Biochemist: The target is an ankyrin repeat domain-containing protein from Paenibacillus selenitireducens.

Target sequence: MPVGNAHGDLERIKQLLDQEPGLINASWDWGNGDWETALGATAHMGRKDIASFLLSKGARIDLFATAMLGKIDIVIAMLTDNPNLKHSLGPHGIPLINHAEAGGDDSLTVVEYLRQ

Starting minibinder: SPEKYAELMAILLLAGPLIERRAKRSGKESAAESFRKYVKKTGERARRLFKENADDDDFVKLFKEFEEVADEVLKRL

Co-folded model of the target and the binder:
Amino acid sequence: MPVGNAHGDLERIKQLLDQEPGLINASWDWGNGDWETALGATAHMGRKDIASFLLSKGARIDLFATAMLGKIDIVIAMLTDNPNLKHSLGPHGIPLINHAEAGGDDSLTVVEYLRQ
Amino acid sequence: SPEKYAELMAILLLAGPLIERRAKRSGKESAAESFRKYVKKTGERARRLFKENADDDDFVKLFKEFEEVADEVLKRL
């Protein structure tokens, strides 16, 4: 039971992408327009390891993942271009600042920026 | 745990479209539709387990159930 359990979960994701590389940006409609990608799920849950792996395979980075990952320069650039993005909602209606909070200590600068 | 929930959701969001796409390519639209409904139900179960603060063993069990169903669908394509 424990053999490969933790390692198998990430390895399973790798295996699925090896089978169908085009799935990296697939989106799933949970209903009523609540669309989610694998990157989006890992972003609002703060799973940096899975999110970083997906990005290395070509996942489209977005504002929510950049906030979770603490990429302050990208967040500033996007909000400077369009300040209304500060109040954006991600999958399941989860606000941008909650994604930043999911990133923990690495994203404190983003959290503080969003609170201004 | 949030970690296991995130892992399961990532797997569902990759495996779901993979199997649905293959079923459609094989001309098996009814199987594709049934599998899509199953993925949605599995995601709802995972979200419920997360809200209930379930043990990681519960997430592993759900994943194993999903794997068995997914493998069976793939064999029949």
């Amino acid at each position: 039971m424990p053999v490969g359990n933790a390692h198998g979960d990430l390895e399973r994701i790798k295996q699925l992408l090896d089978q169908e590389p085009g799935l990296i940006n697939a989106s799933w409609d949970w209903g009523n327009g609540d669309w989610e990608t694998a990157l989006g799920a890992t972003a609002h849950m703060g799973r940096k390891d899975i999110a970083s792996f997906l990005l290395s395979k070509g996942a489209r980075i977005d504002l929510f993942a950049t906030a979770m990952l603490g990429k302050i320069d990208i967040v500033i650039a996007m909000l400077t271009d369009n300040p209304n993005l500060k109040h954006s909602l991600g999958p399941h209606g989860i606000p941008l600042i909650n994604h930043a909070e999911a990133g923990g200590d690495d994203s404190l600068t983003v959290v503080e920026y969003l609170r201004q | 745990s949030p970690e296991k929930y995130a892992e399961l959701m990532a797997i569902l969001l990759l495996a779901g479209p993979l199997i649905e796409r293959r079923a459609k390519r094989s001309g098996k639209e009814s199987a594709a539709e049934s599998f899509r409904k199953y993925v949605k139900k599995t995601g709802e179960r995972a979200r419920r387990l997360f809200k209930e603060n379930a043990d990681d063993d519960d997430f592993v069990k759900l994943f194993k159930e999903f794997e068995e169903v997914a493998d069976e669908v793939l064999k029949r394509l």

All structures and binding outcomes here are computed, not measured.

Is the variant with Glu3 to Tyr and Pro17 to Leu a stronger or weaker binder than its parent, the starting design?

Structural biologist: Stronger, by prediction, so it becomes the parent. Binder Leu17 keeps proline's contacts with target Ala26 and Trp28 and adds Leu23 and Ser27, while Tyr3 meets target Arg47 as glutamate did. Leucine plausibly covers more surface and suits the first helix better, though neither substitution is isolated.

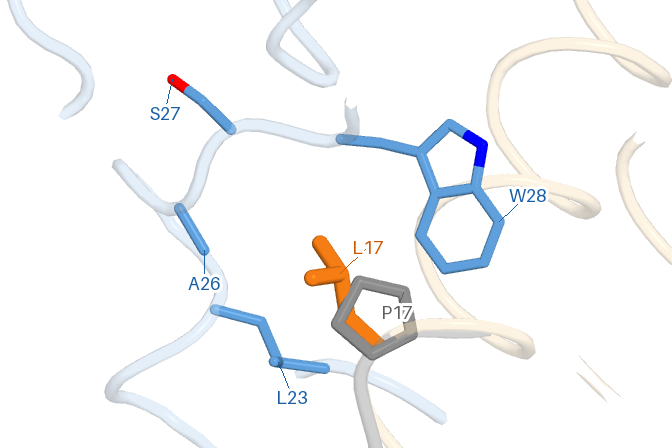
Pro17 to Leu, with the old side chain gray, the new one orange, and target Leu23, Ala26, Ser27 and Trp28 blue. Dashes in these pictures mark polar contacts in a single prediction; the text follows the consensus of the predictions, so the two can differ.

Biochemist: Following Ala6 to Ile and Leu13 to Ile, how does binding compare with the parent's?

Structural biologist: It is predicted to be far worse. Binder Ile6 reaches beyond target Met45 to Thr42 and Arg47, while Ile13 trades target Ala38 for Glu36. Branching near the backbone may fit poorly at either position.

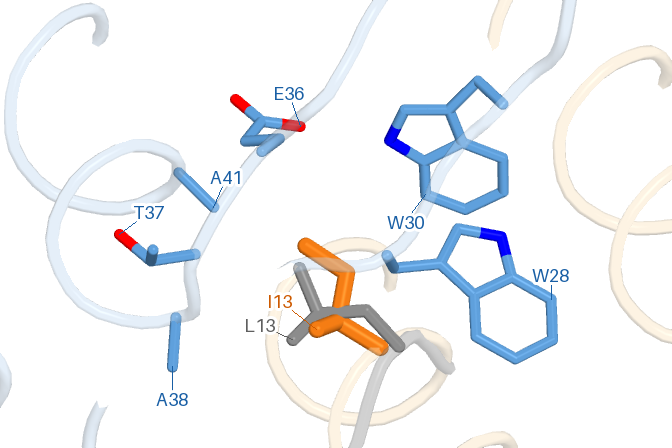
Leu13 to Ile beside target Trp28, Trp30, Glu36 and Ala38.

Biochemist: If the parent acquires Glu7 to Gln and Val39 to Ile, which way does binding move?

Structural biologist: Downward, the prediction says. Binder Gln7 avoids the like charge of target Asp9 but gives up the salt bridge to target Arg47, a plausible net cost. Ile39 touches the same target tryptophans as valine.

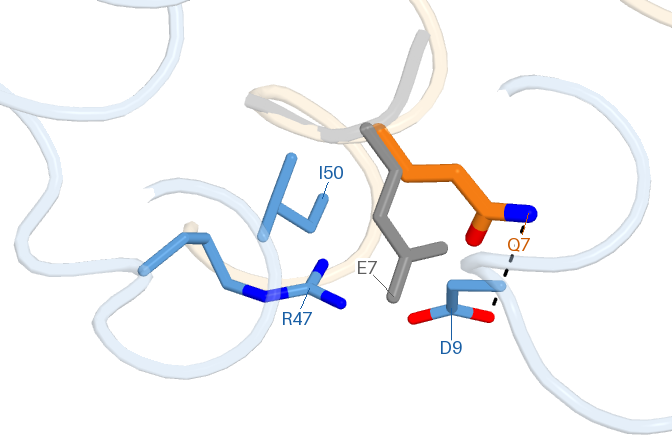
Glu7 to Gln near target Asp9 and Arg47.

Biochemist: Suppose I claim that Leu18 to Gln with Phe63 to Tyr binds better. Do you agree?

Structural biologist: I disagree; predicted binding is far worse, with no reliable placement on the target. In the parent, Leu18 lies against target Gln19 and Glu20, and Phe63 against target Arg12. Added polarity may spoil either contact.

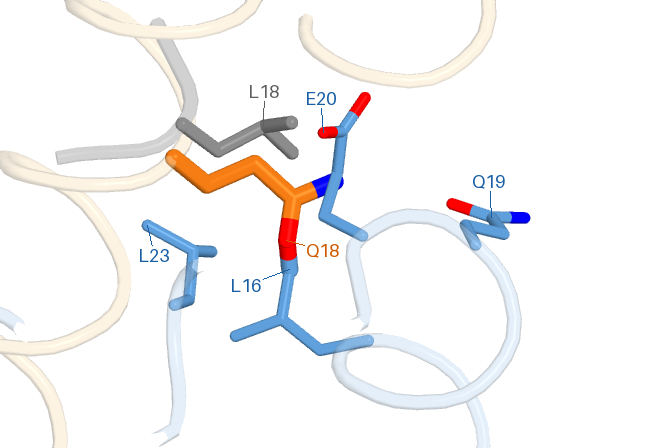
Leu18 to Gln with target Gln19 and Glu20.

Biochemist: True or false: Lys4 to Ile with Leu13 to Phe boosts affinity.

Structural biologist: False; computed affinity drops sharply, and the binding geometry becomes uncertain. The parent's Lys4 only grazes target Arg47, but its Leu13 nestles among target Trp28, Trp30, Thr37 and Ala38, where a ring may be too bulky.

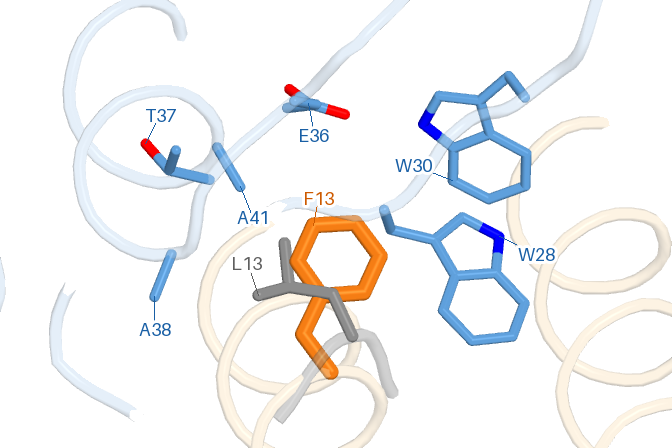
Leu13 to Phe with target Trp28, Trp30, Thr37 and Ala38.

Biochemist: Would Ala15 to Ser with Gly16 to Pro hurt the binder's grip?

Structural biologist: Yes, the modelled grip weakens greatly, and no convincing complex emerges. The parent's Ala15 touches target Leu16, and its Gly16 skims target Trp28. Proline lacks the amide hydrogen a helix needs, so it may distort the main binding helix.

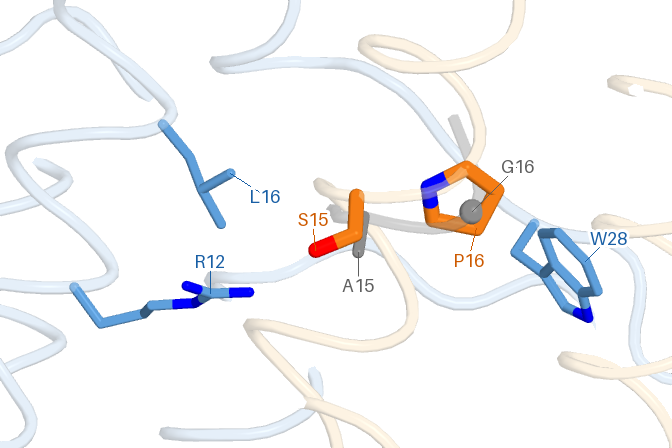
Ala15 to Ser and Gly16 to Pro with target Arg12, Leu16 and Trp28.

Biochemist: Is the Glu7 to Asp variant stronger or weaker than the parent?

Structural biologist: Stronger in the prediction, and it is carried forward. Binder Asp7 keeps the salt bridge to target Arg47 and stays near target Asp9, while binder Tyr3 loses its backbone hydrogen bond to that arginine. A shorter side chain may be cheaper to immobilize, but the contacts don't explain the gain.

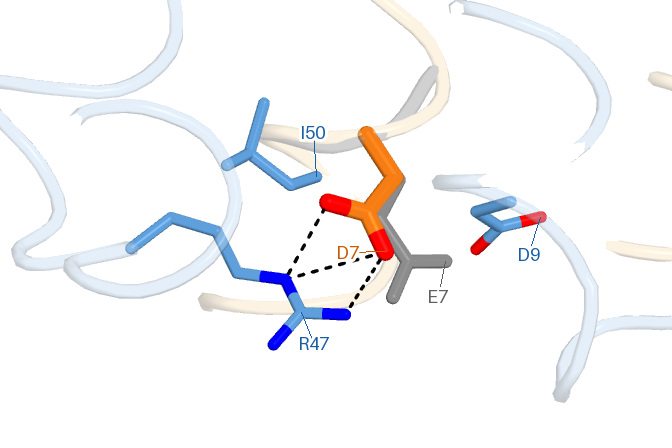
Glu7 to Asp near target Asp9 and Arg47.

Biochemist: After Asp7 to Glu and Leu13 to Val, how does binding compare?

Structural biologist: It is predicted to be worse. The first substitution undoes the last gain. Binder Val13 still touches both target tryptophans but loses Glu36, Thr37 and Ala38, suggesting it is too short for this pocket.

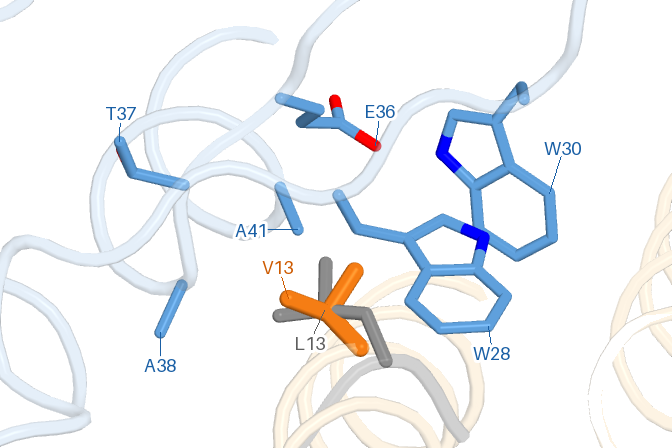
Leu13 to Val with target Trp28, Trp30, Glu36, Thr37 and Ala38.

Biochemist: Where would Leu13 to Lys and Phe63 to Val move binding?

Structural biologist: Far downward, by prediction, leaving no trustworthy bound structure. Lysine would put a charge into the largely nonpolar pocket that binder Leu13 fills. That seems the likelier cause, since this parent's Phe63 only brushes target Arg12.

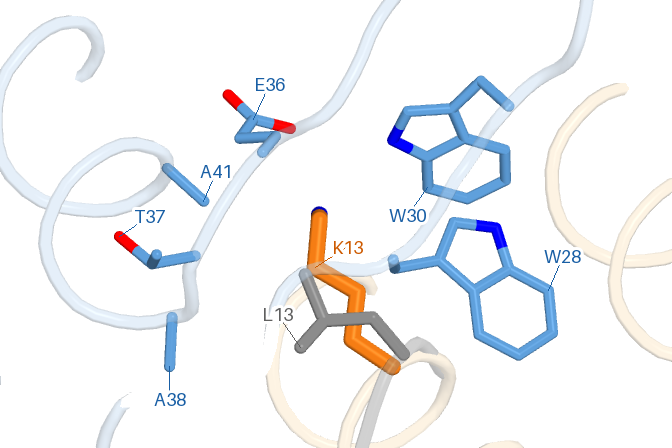
Leu13 to Lys with target Trp28, Trp30 and Ala38.

Biochemist: Agree or disagree: Ala10 to Leu with Arg21 to Val makes a better binder.

Structural biologist: Disagree; it is computed to bind far worse. Binder Ala10 has little contact, whereas Leu10 presses against target Ile13, Ala38 and Ile50. Binder Leu13 loses target Ala38, perhaps through crowding, and Val21 largely gives up arginine's contact with target Leu23.

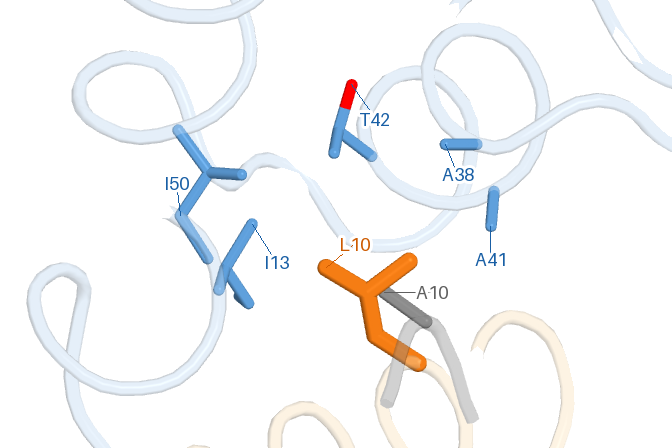
Ala10 to Leu among target Ile13, Ala38 and Ile50.

Biochemist: True or false: Arg36 to Lys with Leu49 to Met raises affinity.

Structural biologist: True, predicted affinity rises, and both join the parent. In the binder's second helix, Lys36 stays against target Trp28 but loses arginine's hydrogen bond to the target Asp29 backbone. Position 49 has no lasting target contact either way. Binder Lys4 gains a hydrogen bond to the target Gly4 backbone, but the cause of the improvement is unclear.

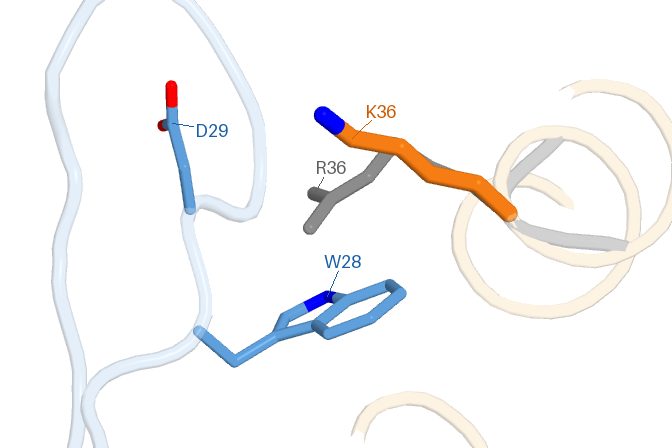
Arg36 to Lys beside target Trp28 and Asp29.

Biochemist: Would Glu20 to Gln with Arg48 to Gln loosen the grip?

Structural biologist: Yes, severely in the prediction, with no dependable docking. The parent's Glu20 hardly reaches target Trp28 and its Arg48 makes no consistent target contact, so the interface offers no explanation. These charges might support the binder's own fold.

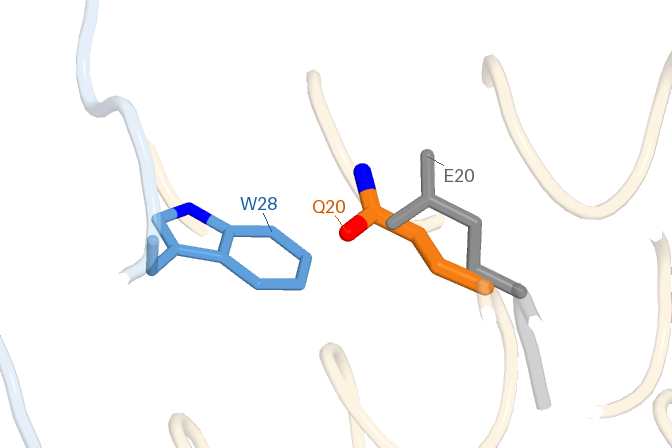
Glu20 to Gln with target Trp28.

Biochemist: Is the variant with Leu14 to Met and Val39 to Ser stronger or weaker?

Structural biologist: Much weaker, as modelled. Binder Met14 keeps target Ile13, Leu16, Leu23 and Ala38 and adds target Leu17. However, binder Ser39 loses target Trp30, and binder Leu13 again loses target Ala38. Looser packing around the tryptophans may outweigh methionine's extra reach.

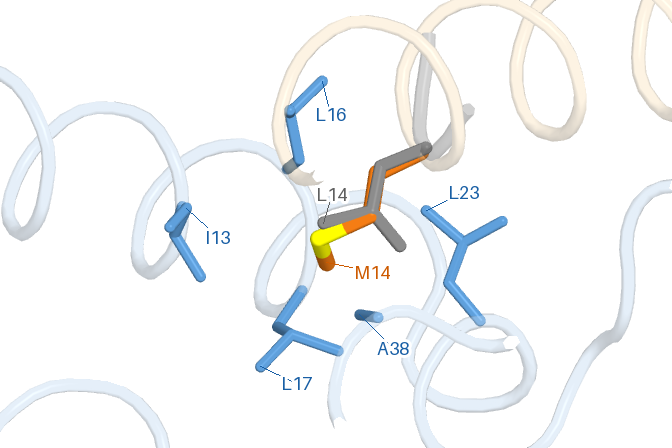
Leu14 to Met among target Ile13, Leu16, Leu17 and Leu23.

Biochemist: Following Pro2 to Ala and Leu18 to Gln, how does the binder compare?

Structural biologist: It is expected to bind far worse. Binder Ala2 nearly loses proline's contact with target Met45, while Gln18 hydrogen bonds to target Gln19 and stays against Glu20. Both variants carrying Gln18 fare badly, hinting that leucine's nonpolar surface matters, though each has a second substitution.

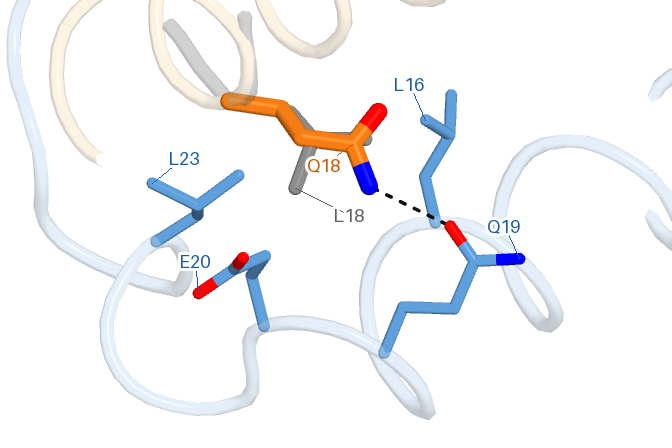
Leu18 to Gln beside target Gln19 and Glu20.

Biochemist: If the parent takes Tyr3 to Glu and Lys40 to Asn, where does binding go?

Structural biologist: Probably nowhere; the prediction is about level, so the parent stays. Binder Glu3 loses tyrosine's hydrogen bond to the target Gly46 backbone. Asn40 keeps target Trp30 and adds hydrogen bonds to target Trp28 and the Asp29 backbone. Gains and losses may cancel.

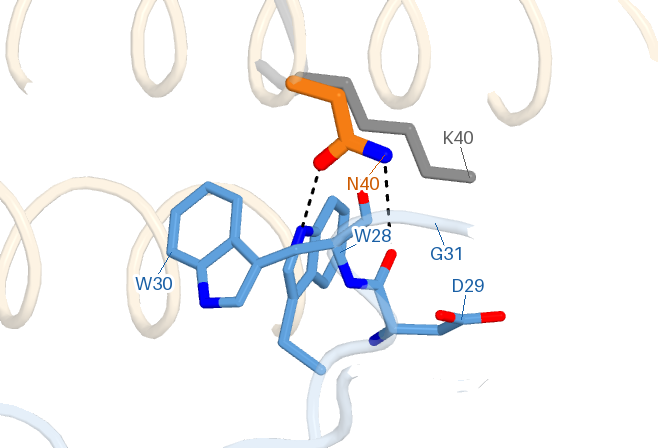
Lys40 to Asn beside target Trp28, Asp29 and Trp30.

Biochemist: Say I claim that Tyr3 to Phe with Asp7 to Gln binds better. Agreed?

Structural biologist: No, it is predicted to bind worse. Binder Phe3 lacks the hydroxyl and loses the bond to target Gly46. Gln7 hydrogen bonds to the target backbone at Gly8 and Asp9 but forfeits the Arg47 salt bridge, again suggesting that an acid suits this position.

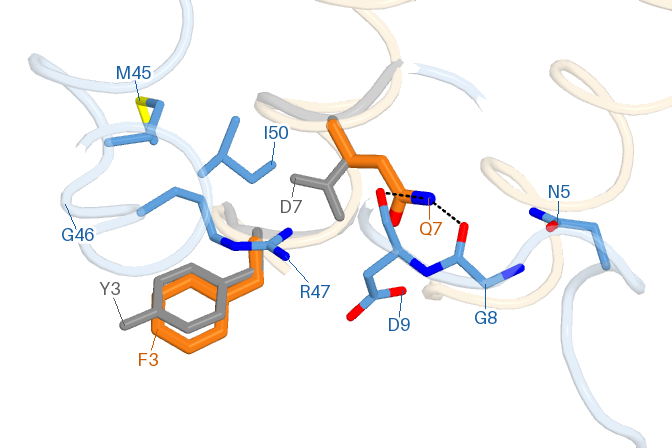
Tyr3 to Phe and Asp7 to Gln near target Asp9, Gly46 and Arg47.

Biochemist: True or false: Arg22 to Gln with Ala70 to His boosts affinity.

Structural biologist: True; computed affinity goes up, making this the parent. Binder Gln22 gives up a salt bridge to target Glu20, while His70, in the third helix, hydrogen bonds to target Arg12, which alanine did not engage. Binder Arg47 also gains a hydrogen bond to target His92. Together these may outweigh the lost bridge.

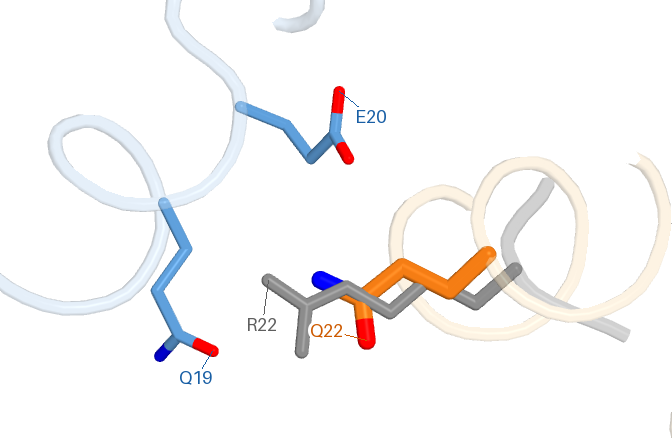
Arg22 to Gln near target Gln19 and Glu20.

Biochemist: Would Met9 to Leu with Asp71 to Ser hurt the grip?

Structural biologist: Yes, predicted binding weakens. Binder position 9 still touches target Trp30, and position 71 has no persistent target contact before or after. Binder Pro2 loses target Met45 and Tyr3 loses target Gly46, so the start of the first helix may shift.

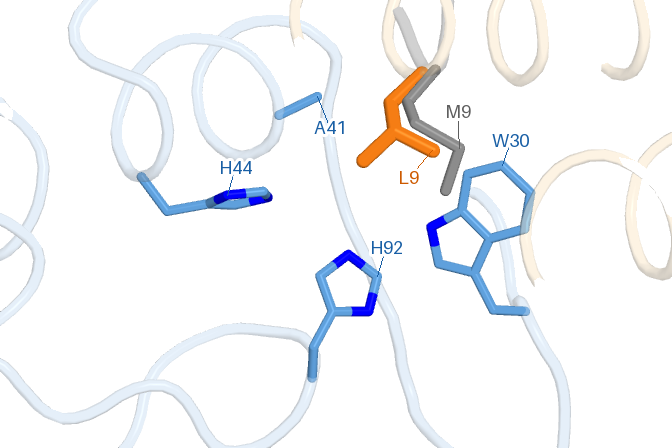
Met9 to Leu with target Trp30, Ala41 and His44.

Biochemist: Is the variant with Arg21 to Val and Arg47 to Lys stronger or weaker?

Structural biologist: Far weaker by prediction, without a credible bound arrangement. The parent's Arg21 lies against target Leu23 and hydrogen bonds to the target Gly22 backbone, while its Arg47 bonds to target His92. Valine's side chain cannot hydrogen bond, and both Val21 variants fare badly, though neither isolates it.

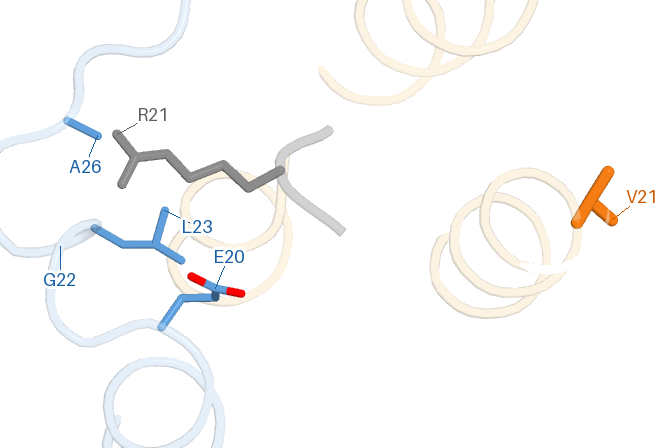
Arg21 to Val, laid onto the parent's pose, with target Gly22 and Leu23.

Biochemist: Which design is best overall?

Structural biologist: The one carrying Glu3 to Tyr, Glu7 to Asp, Pro17 to Leu, Arg22 to Gln, Arg36 to Lys, Leu49 to Met and Ala70 to His. It is predicted to bind far better than the start, with a confidently modelled interface.

Final sequence: SPYKYADLMAILLLAGLLIERQAKRSGKESAAESFKKYVKKTGERARRMFKENADDDDFVKLFKEFEEVHDEVLKRL

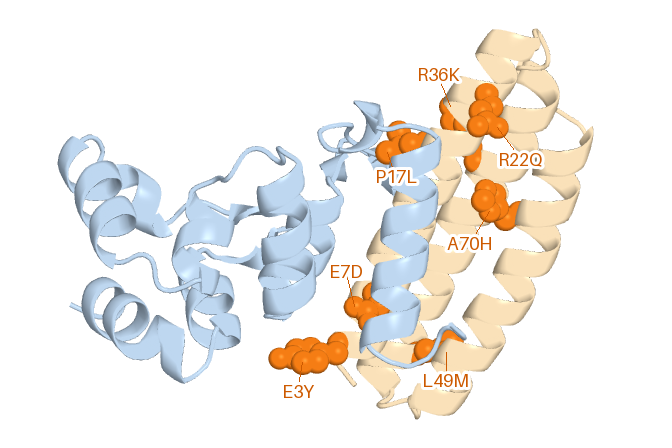
The final complex, with the target pale blue, the binder pale orange and side chains that differ from the start as orange spheres.

Biochemist: What does this target want from a binder?

Structural biologist: The predictions favor an unbroken first helix with a closely fitted nonpolar face: Leu13 among target Trp28, Trp30 and Ala38, Leu14 against target Ile13 and Leu16, leucines at 17 and 18, and a small residue at 10. Val39 covers the target tryptophans from the second helix.

Around that core, they favor an acid at binder position 7, preferably aspartate, for target Arg47. The best design also offers Arg21 to the target Gly22 backbone, Arg25 to target Glu20, and Glu67 and His70 to target Arg12.

They disfavor reshaping or charging binder Leu13, placing proline at 16, neutralizing 7, shortening 21, and making 18 or 39 polar. These warnings rest on paired substitutions, so each remains an inference.